Scientist: This site on the PTS EIIB type-1 domain-containing protein mixes exposed backbone, hydrophobic side chains and charges of both signs. How can a minibinder repay the cost of displacing water there?

The target is MNELKQADIDRLIERVGGRDNIATVSHCITRLRFVLRQPANARLKEIEQLPMVKGCFTNAGPFQMVIGTEVGDYYKAQLDATGKAHTDKEQAKKPLVRT

The starting binder is MKEFVEKLKNEKIEVIYFDNDPYQIIKKEVSLKQLSKNRYLFTLKYLVGGEPGQGRLIFSRADVFYDKSRNEFNVYYYDENDKLIFFMTVIFKN

The predicted pose of the binder on its target:
Amino acid sequence: MNELKQADIDRLIERVGGRDNIATVSHCITRLRFVLRQPANARLKEIEQLPMVKGCFTNAGPFQMVIGTEVGDYYKAQLDATGKAHTDKEQAKKPLVRT
Amino acid sequence: MKEFVEKLKNEKIEVIYFDNDPYQIIKKEVSLKQLSKNRYLFTLKYLVGGEPGQGRLIFSRADVFYDKSRNEFNVYYYDENDKLIFFMTVIFKN
Repeated sequence: MNELKQADIDRLIERVGGRDNIATVSHCITRLRFVLRQPANARLKEIEQLPMVKGCFTNAGPFQMVIGTEVGDYYKAQLDATGKAHTDKEQAKKPLVRT
Repeated sequence: MKEFVEKLKNEKIEVIYFDNDPYQIIKKEVSLKQLSKNRYLFTLKYLVGGEPGQGRLIFSRADVFYDKSRNEFNVYYYDENDKLIFFMTVIFKN
């Protein structure tokens, strides 16, 4: 049972190199994605010890962790903890303020 | 799963999808290791755009489907509670 725990949210932030190392947070169907400023600071073995992390992909682009179909709940918790939203479709644009 | 891993080791990949995200990779290493009862580690090392990449996935069970007409594997990975945790599609070169 993968119950979402705030302590695990905080540990993930630390193990990817801290809040300042996270540029954006996003997710896909099963993966949580962090764009990291310094990808080498991610502590892969410690990240994989977290109970919600089923795998990791370290390739060109975002650092990605396999969570499973509950990834949306973890995304929201990470967004709340870091404020590093990546909302391409809603908030990614430069201001087109028409007021 | 063994047939999929063997093909992955021996054949060139046209395209691979992690979840639904496509990548063109050149595989460097493929392994499947049993860590304990109902716990397996799948590791894939590769180049994407000339840069090194690596995927590691711990799972309990996988459903593997092969479509011969497309030379395509669809693989679904599950945890110990039969919850889907990851899927991939691999289309191999002919």

Colleague: All structures and binding effects here are computed estimates, untested by experiment. Initially, the binder's fifth strand pairs with the backbone of target Lys54, Cys56 and Thr58, while a binder loop meets target Thr30 and Arg31. Each variant is built on and compared with the baseline, the best design so far.

Scientist: Binder Tyr23, in strand 2, hydrogen-bonds to target Gln64. Does binding rise after Tyr23Leu?

Colleague: No, predicted binding stays about flat, so tyrosine remains. Leucine loses that bond and only grazes target Asn59, suggesting the bond contributes little.

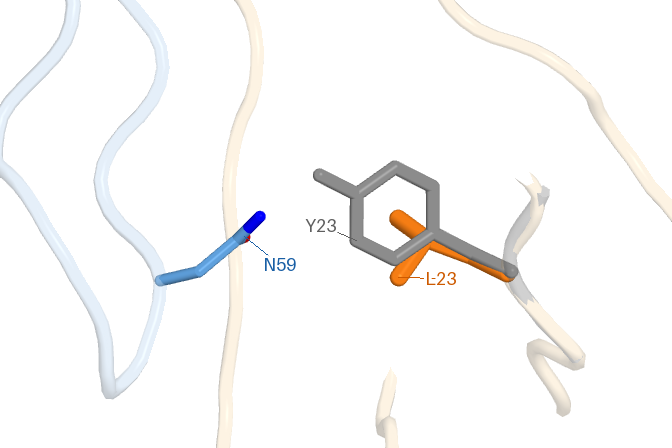
Tyr23Leu is overlaid near target Asn59, with the old side chain gray, the new orange and the target residue blue. Each close-up shows one of several predicted models, with close polar atoms joined by dashes; the description keeps to bonds found in a majority of the models.

Scientist: Binder Pro52, in strand 5, brushes target Thr58 and Asn59. Is the binder improved by Pro52Glu?

Colleague: It appears not; the prediction hardly changes, and proline stays. Glutamate finds no lasting partner, though binder Leu84 now meets target Thr69.

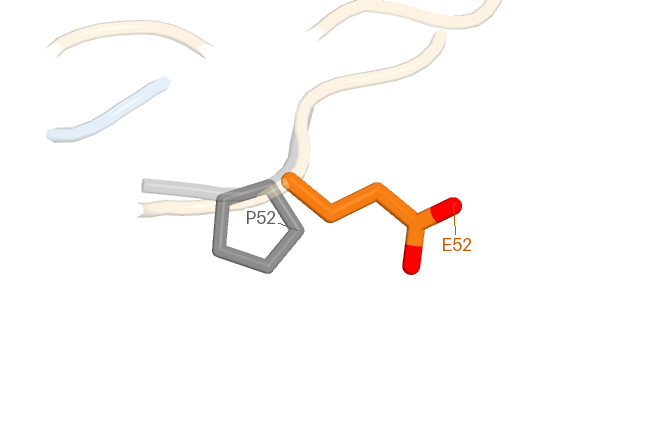
Pro52Glu is shown with no target residue close enough to draw.

Scientist: In strand 5, binder Arg56 forms a salt bridge with target Glu48 and a backbone bond with Cys56. Is Arg56Glu likely to strengthen binding?

Colleague: No, it is predicted to weaken it. No reliable bound arrangement emerges, possibly because glutamate replaces attraction to Glu48 with repulsion.

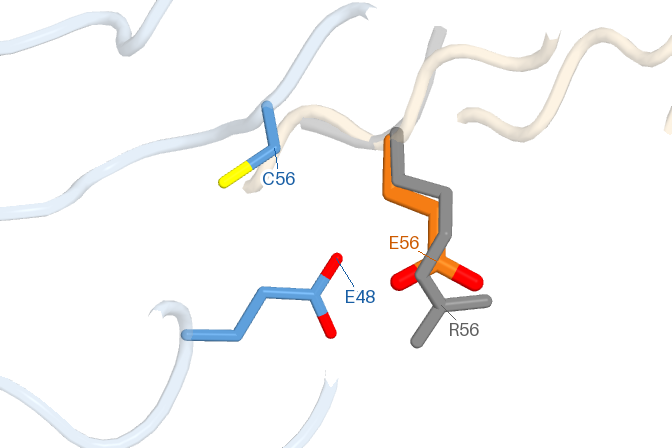
Arg56Glu is shown with target Glu48 and Cys56.

Scientist: Nearby, binder Gln54 bonds through its backbone to target Thr58. Does Gln54Glu lose or gain affinity?

Colleague: Neither appreciably, as modelled, so glutamine stays. The bonds persist, presumably because glutamate offers the same backbone.

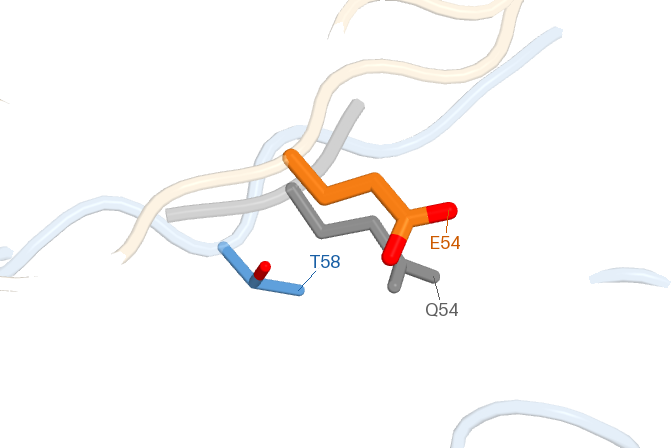
Gln54Glu is shown with target Thr58.

Scientist: Binder Glu51, also in strand 5, rests against target Ala60. I need something at least as good as the baseline. Does Glu51Gln clear that bar?

Colleague: Yes, it roughly matches it in the predictions, without replacing it. Glutamine keeps the contact, so the charge seems dispensable.

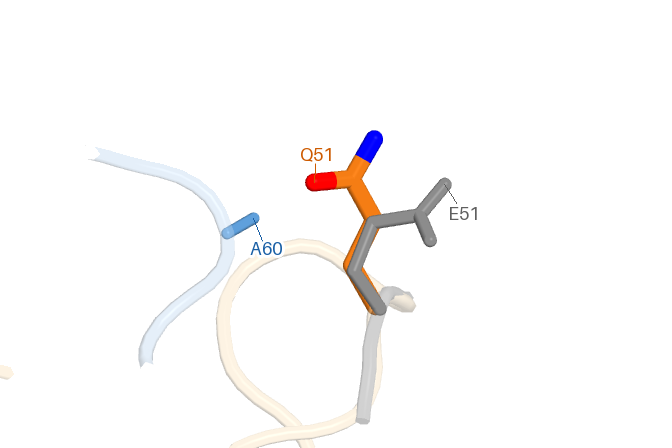
Glu51Gln is shown with target Ala60.

Scientist: Binder Gly55, in that strand, skims target Cys56 and Phe57. Should I expect Gly55Phe to leave binding intact, or change it?

Colleague: Expect a change for the better, making this the baseline. The new ring lies against target Phe57, plausibly burying hydrophobic surface that glycine leaves open. Binder Pro52 and Leu57 gain contacts with target Asn59 and Lys54, respectively, while binder Asp19 loses target Cys28.

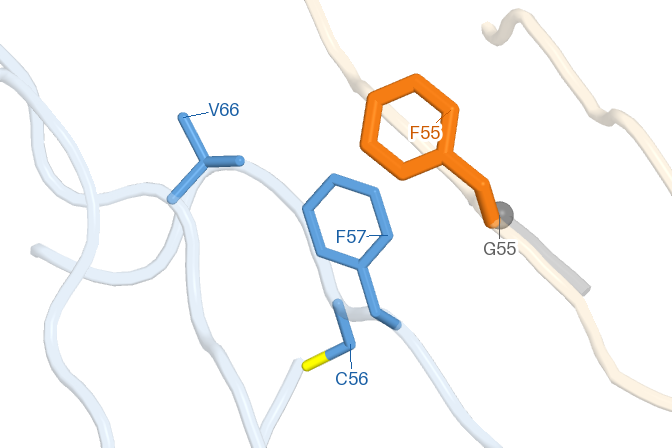
Gly55Phe is shown with target Cys56, Phe57 and Val66.

Scientist: Binder Phe86, in strand 7, nestles against target Arg31, Phe57 and Val66. Does binding rise after Phe86Trp?

Colleague: No, predicted binding falls sharply, and the binder's placement becomes uncertain. The larger ring probably overfills this space.

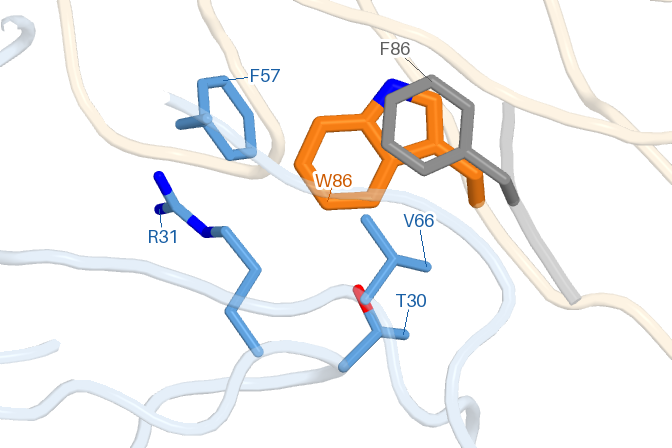
Phe86Trp is shown with target Thr30, Arg31, Phe57 and Val66.

Scientist: The binder's loop residue Asp19 hydrogen-bonds to target Thr30 and pairs with Arg31's charge, while binder Tyr23 bonds to target Gln64. Is the binder improved by Asp19Leu+Tyr23Arg?

Colleague: It appears not; predicted binding worsens greatly, with no dependable complex. Losing the salt bridge could explain it, but the added arginine may also contribute.

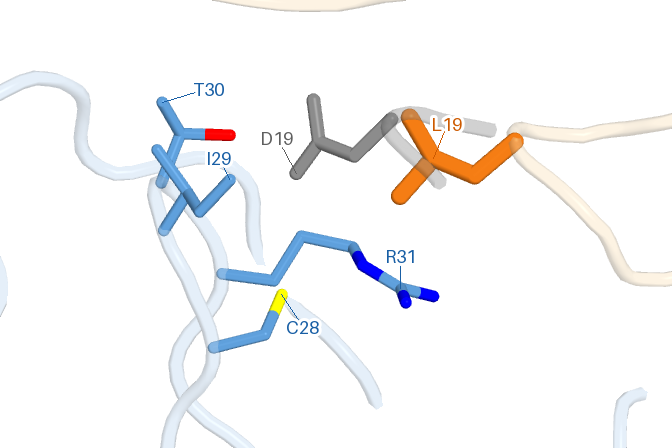
Asp19Leu is shown with target Cys28, Ile29, Thr30 and Arg31.

Scientist: Binder Asp19 therefore keeps those partners, while Tyr17, in strand 1, has no stable target contact. Is Tyr17Ile+Asp19Glu likely to strengthen binding?

Colleague: Yes, that is the prediction, and both carry forward. Glutamate keeps the salt bridge and one Thr30 hydrogen bond, and lies against target Ile29. Binder Asn20 and Ile85 gain hydrogen bonds to target Arg31 and Thr30, respectively, and binder Lys83 meets target Met1. The longer acid may fit better, though neither substitution is tested alone.

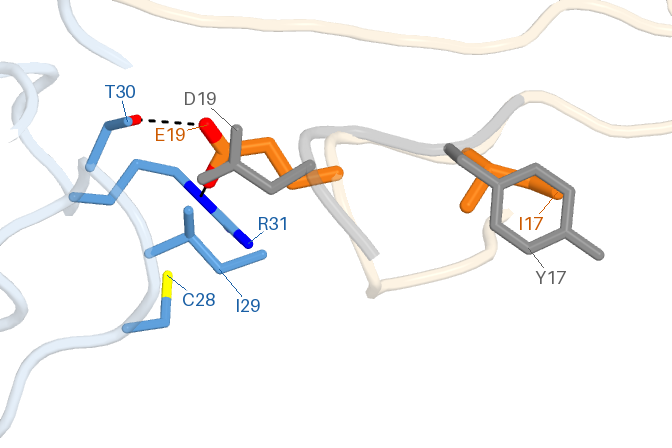
Tyr17Ile+Asp19Glu is shown with target Cys28, Ile29, Thr30 and Arg31.

Scientist: Binder Ile58, in strand 5, pairs backbones with target Lys54. Does Ile58Tyr lose or gain affinity?

Colleague: It gains predicted affinity and becomes the baseline. Tyrosine preserves the pairing, leans on target Glu48 and Lys54, and hydrogen-bonds to Glu48. A ring with a polar tip seems suited to these long, charged side chains. Binder Asn20 also gains contact with target Ile29, although the Met1 contact goes.

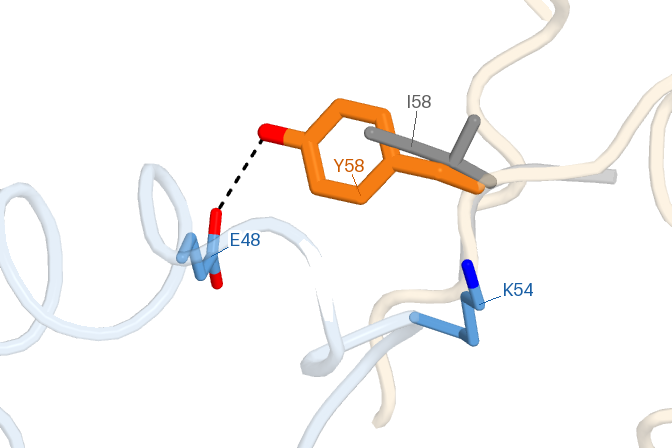
Ile58Tyr is shown with target Glu48 and Lys54.

Scientist: Binder Ile85, in strand 7, touches target Lys54 and Gly68, and its backbone bonds to Thr30. Does Ile85Trp at least match the baseline?

Colleague: No, it is predicted to fall far short. Of those contacts, only Lys54 survives, suggesting that the bulky ring displaces this stretch of backbone.

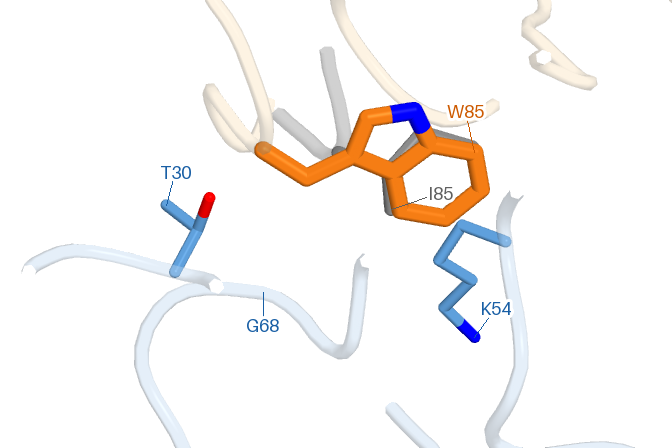
Ile85Trp is shown with target Thr30, Lys54 and Gly68.

Scientist: Binder Leu32, in strand 3, has no persistent target contact. Should I expect Leu32Asp to leave binding intact, or change it?

Colleague: Expect a change for the better, and it carries forward. Aspartate makes no lasting target contact either, so the contacts do not explain the gain.

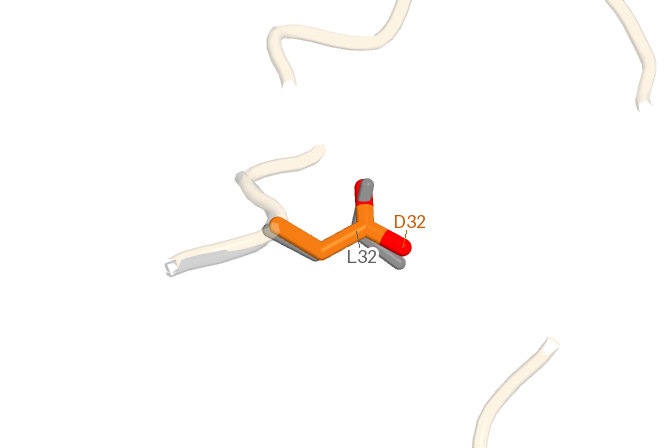
Leu32Asp is overlaid with no target residue close enough to draw.

Scientist: Binder Glu19 engages target Ile29, Thr30 and Arg31, and binder Phe55 meets target Phe57. Does binding rise after Glu19Gly+Phe55Leu?

Colleague: No, predicted binding drops steeply. Leucine still meets Phe57, whereas glycine merely brushes Arg31. That points toward the missing acid, without clearing the leucine.

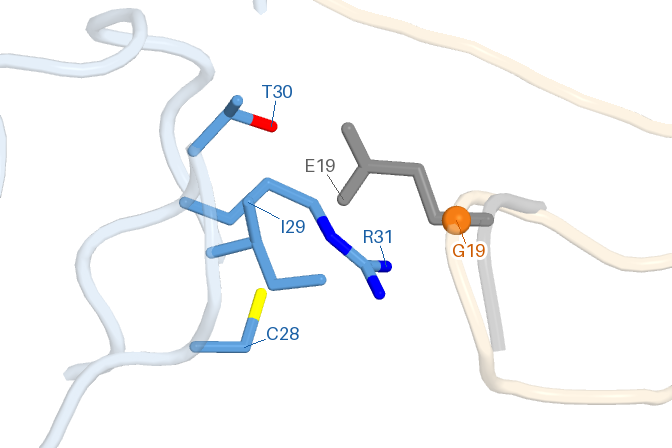
Glu19Gly is shown with target Cys28, Ile29, Thr30 and Arg31.

Scientist: Binder Tyr46, in strand 4, touches and hydrogen-bonds to target Asn59. Is the binder improved by Tyr46Phe?

Colleague: It appears not; modelled binding is much worse. The ring trades Asn59 for target Phe57, which also gains binder Tyr23 and loses binder Phe86. The hydroxyl may hold the ring in place and so organize the neighboring aromatics.

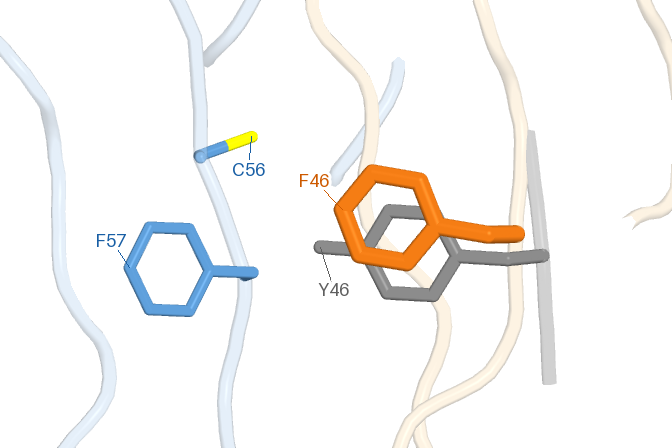
Tyr46Phe is overlaid near target Cys56 and Phe57.

Scientist: Binder Pro52 grazes target Thr58, Asn59 and Ala60, while binder Gln54 makes backbone bonds to Thr58 and Asn59. Is Pro52Gln+Gln54Ser likely to strengthen binding?

Colleague: No, it is predicted to weaken it greatly. The glancing contacts and Thr58 pairing remain, but binder Ser54 and Tyr46 both lose Asn59. That loss may be the cost, though neither substitution can be singled out.

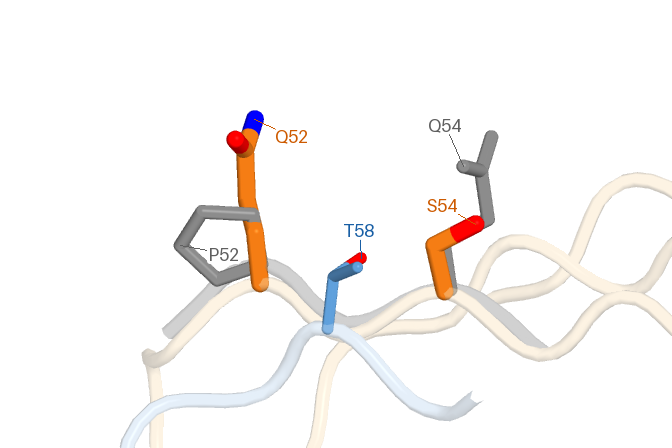
Pro52Gln+Gln54Ser is shown with target Thr58.

Scientist: Binder Phe18, in strand 1, rests on target Phe57 and bonds through its backbone to Arg31. Binder Tyr23 now scarcely reaches target Gln64. Does Phe18Val+Tyr23Asp lose or gain affinity?

Colleague: It loses a great deal of predicted affinity, leaving no convincing placement. Valine may be too short to cover Phe57, but the aspartate could also hurt.

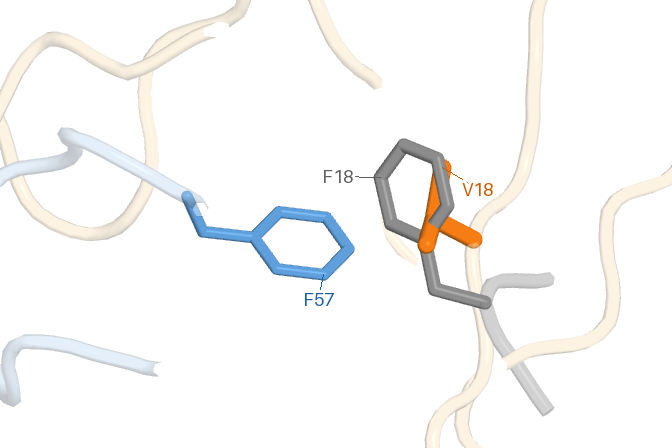
Phe18Val is overlaid on the earlier pose beside target Phe57.

Scientist: Back in the loop, binder Glu19 holds target Ile29, Thr30 and Arg31. Is Glu19Trp at least as good as the baseline?

Colleague: No, its prediction falls far below, and the bound geometry is unresolved. Tryptophan adds bulk and cannot form the salt bridge. Together with the leucine and glycine variants, this suggests the position needs an acid.

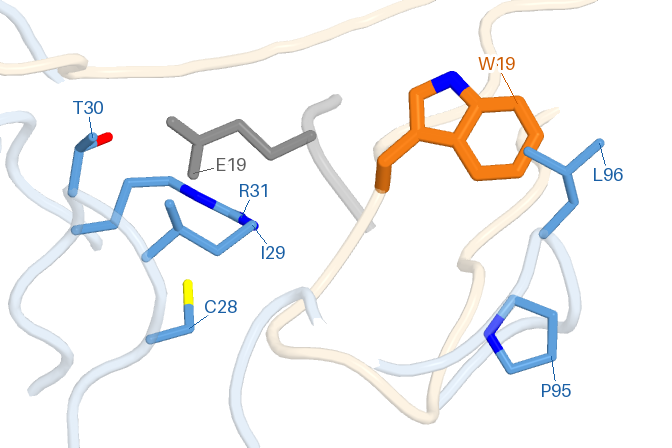
Glu19Trp is overlaid on the earlier pose with target Cys28, Ile29, Thr30, Arg31, Pro95 and Leu96.

Scientist: Binder Arg56 still pairs with target Glu48 and Cys56. Should I expect Arg56Asn to leave binding intact, or change it?

Colleague: Expect a large change for the worse, with no trustworthy arrangement. Short, neutral asparagine presumably cannot replace the salt bridge to Glu48.

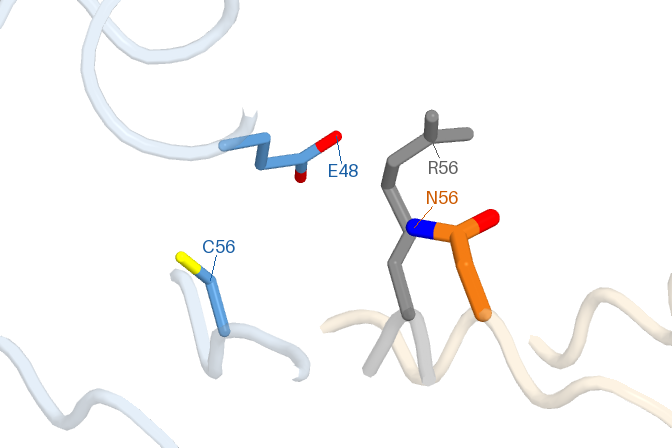
Arg56Asn is overlaid on the earlier pose with target Glu48 and Cys56.

Scientist: That arginine also lies against target Glu48. Is Arg56Tyr likely to strengthen binding?

Colleague: No, predicted binding is far weaker, and the binder has no well-defined position. Acidic, small polar and aromatic replacements all lose, suggesting that arginine's charge and reach matter.

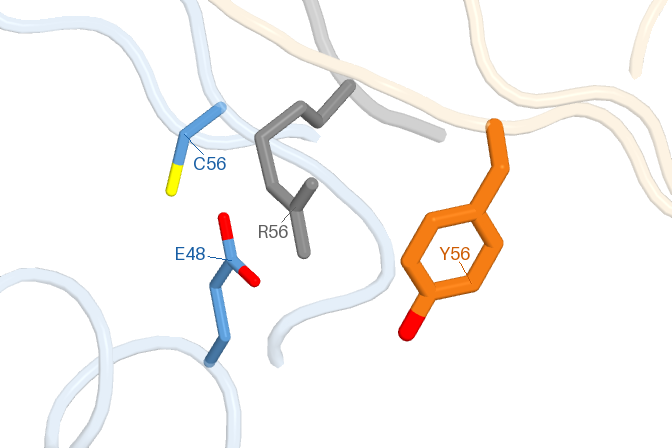
Arg56Tyr is overlaid on the earlier pose with target Glu48 and Cys56.

Scientist: Which design is best overall?

Colleague: The one carrying Tyr17Ile+Asp19Glu+Leu32Asp+Gly55Phe+Ile58Tyr, predicted to bind far better than the start, with a confidently modelled interface.

Its sequence is MKEFVEKLKNEKIEVIIFENDPYQIIKKEVSDKQLSKNRYLFTLKYLVGGEPGQFRLYFSRADVFYDKSRNEFNVYYYDENDKLIFFMTVIFKN

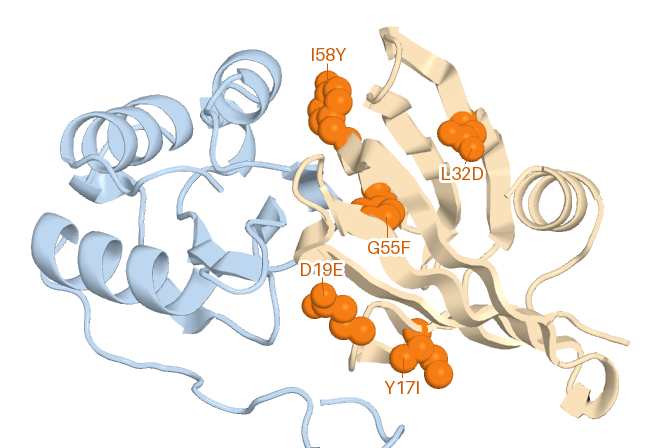
The final complex has the target pale blue, the binder pale orange and the substituted side chains as orange spheres.

Scientist: What does this target want from a binder?

Colleague: The predictions favor a strand paired with target Lys54, Cys56 and Thr58, presenting binder Arg56 and Tyr58 to target Glu48. They favor phenylalanines at binder positions 18, 55 and 86 around target Phe57, an acid at binder position 19 facing target Thr30 and Arg31, and binder Tyr46 with its hydroxyl available to target Asn59. Binder Asp32 is favored too, for unclear reasons.

They disfavor removing the charges at binder positions 19 and 56, giving up the hydrogen bonds to target Asn59, and placing tryptophan at binder positions 85 or 86, where smaller hydrophobic side chains already fit.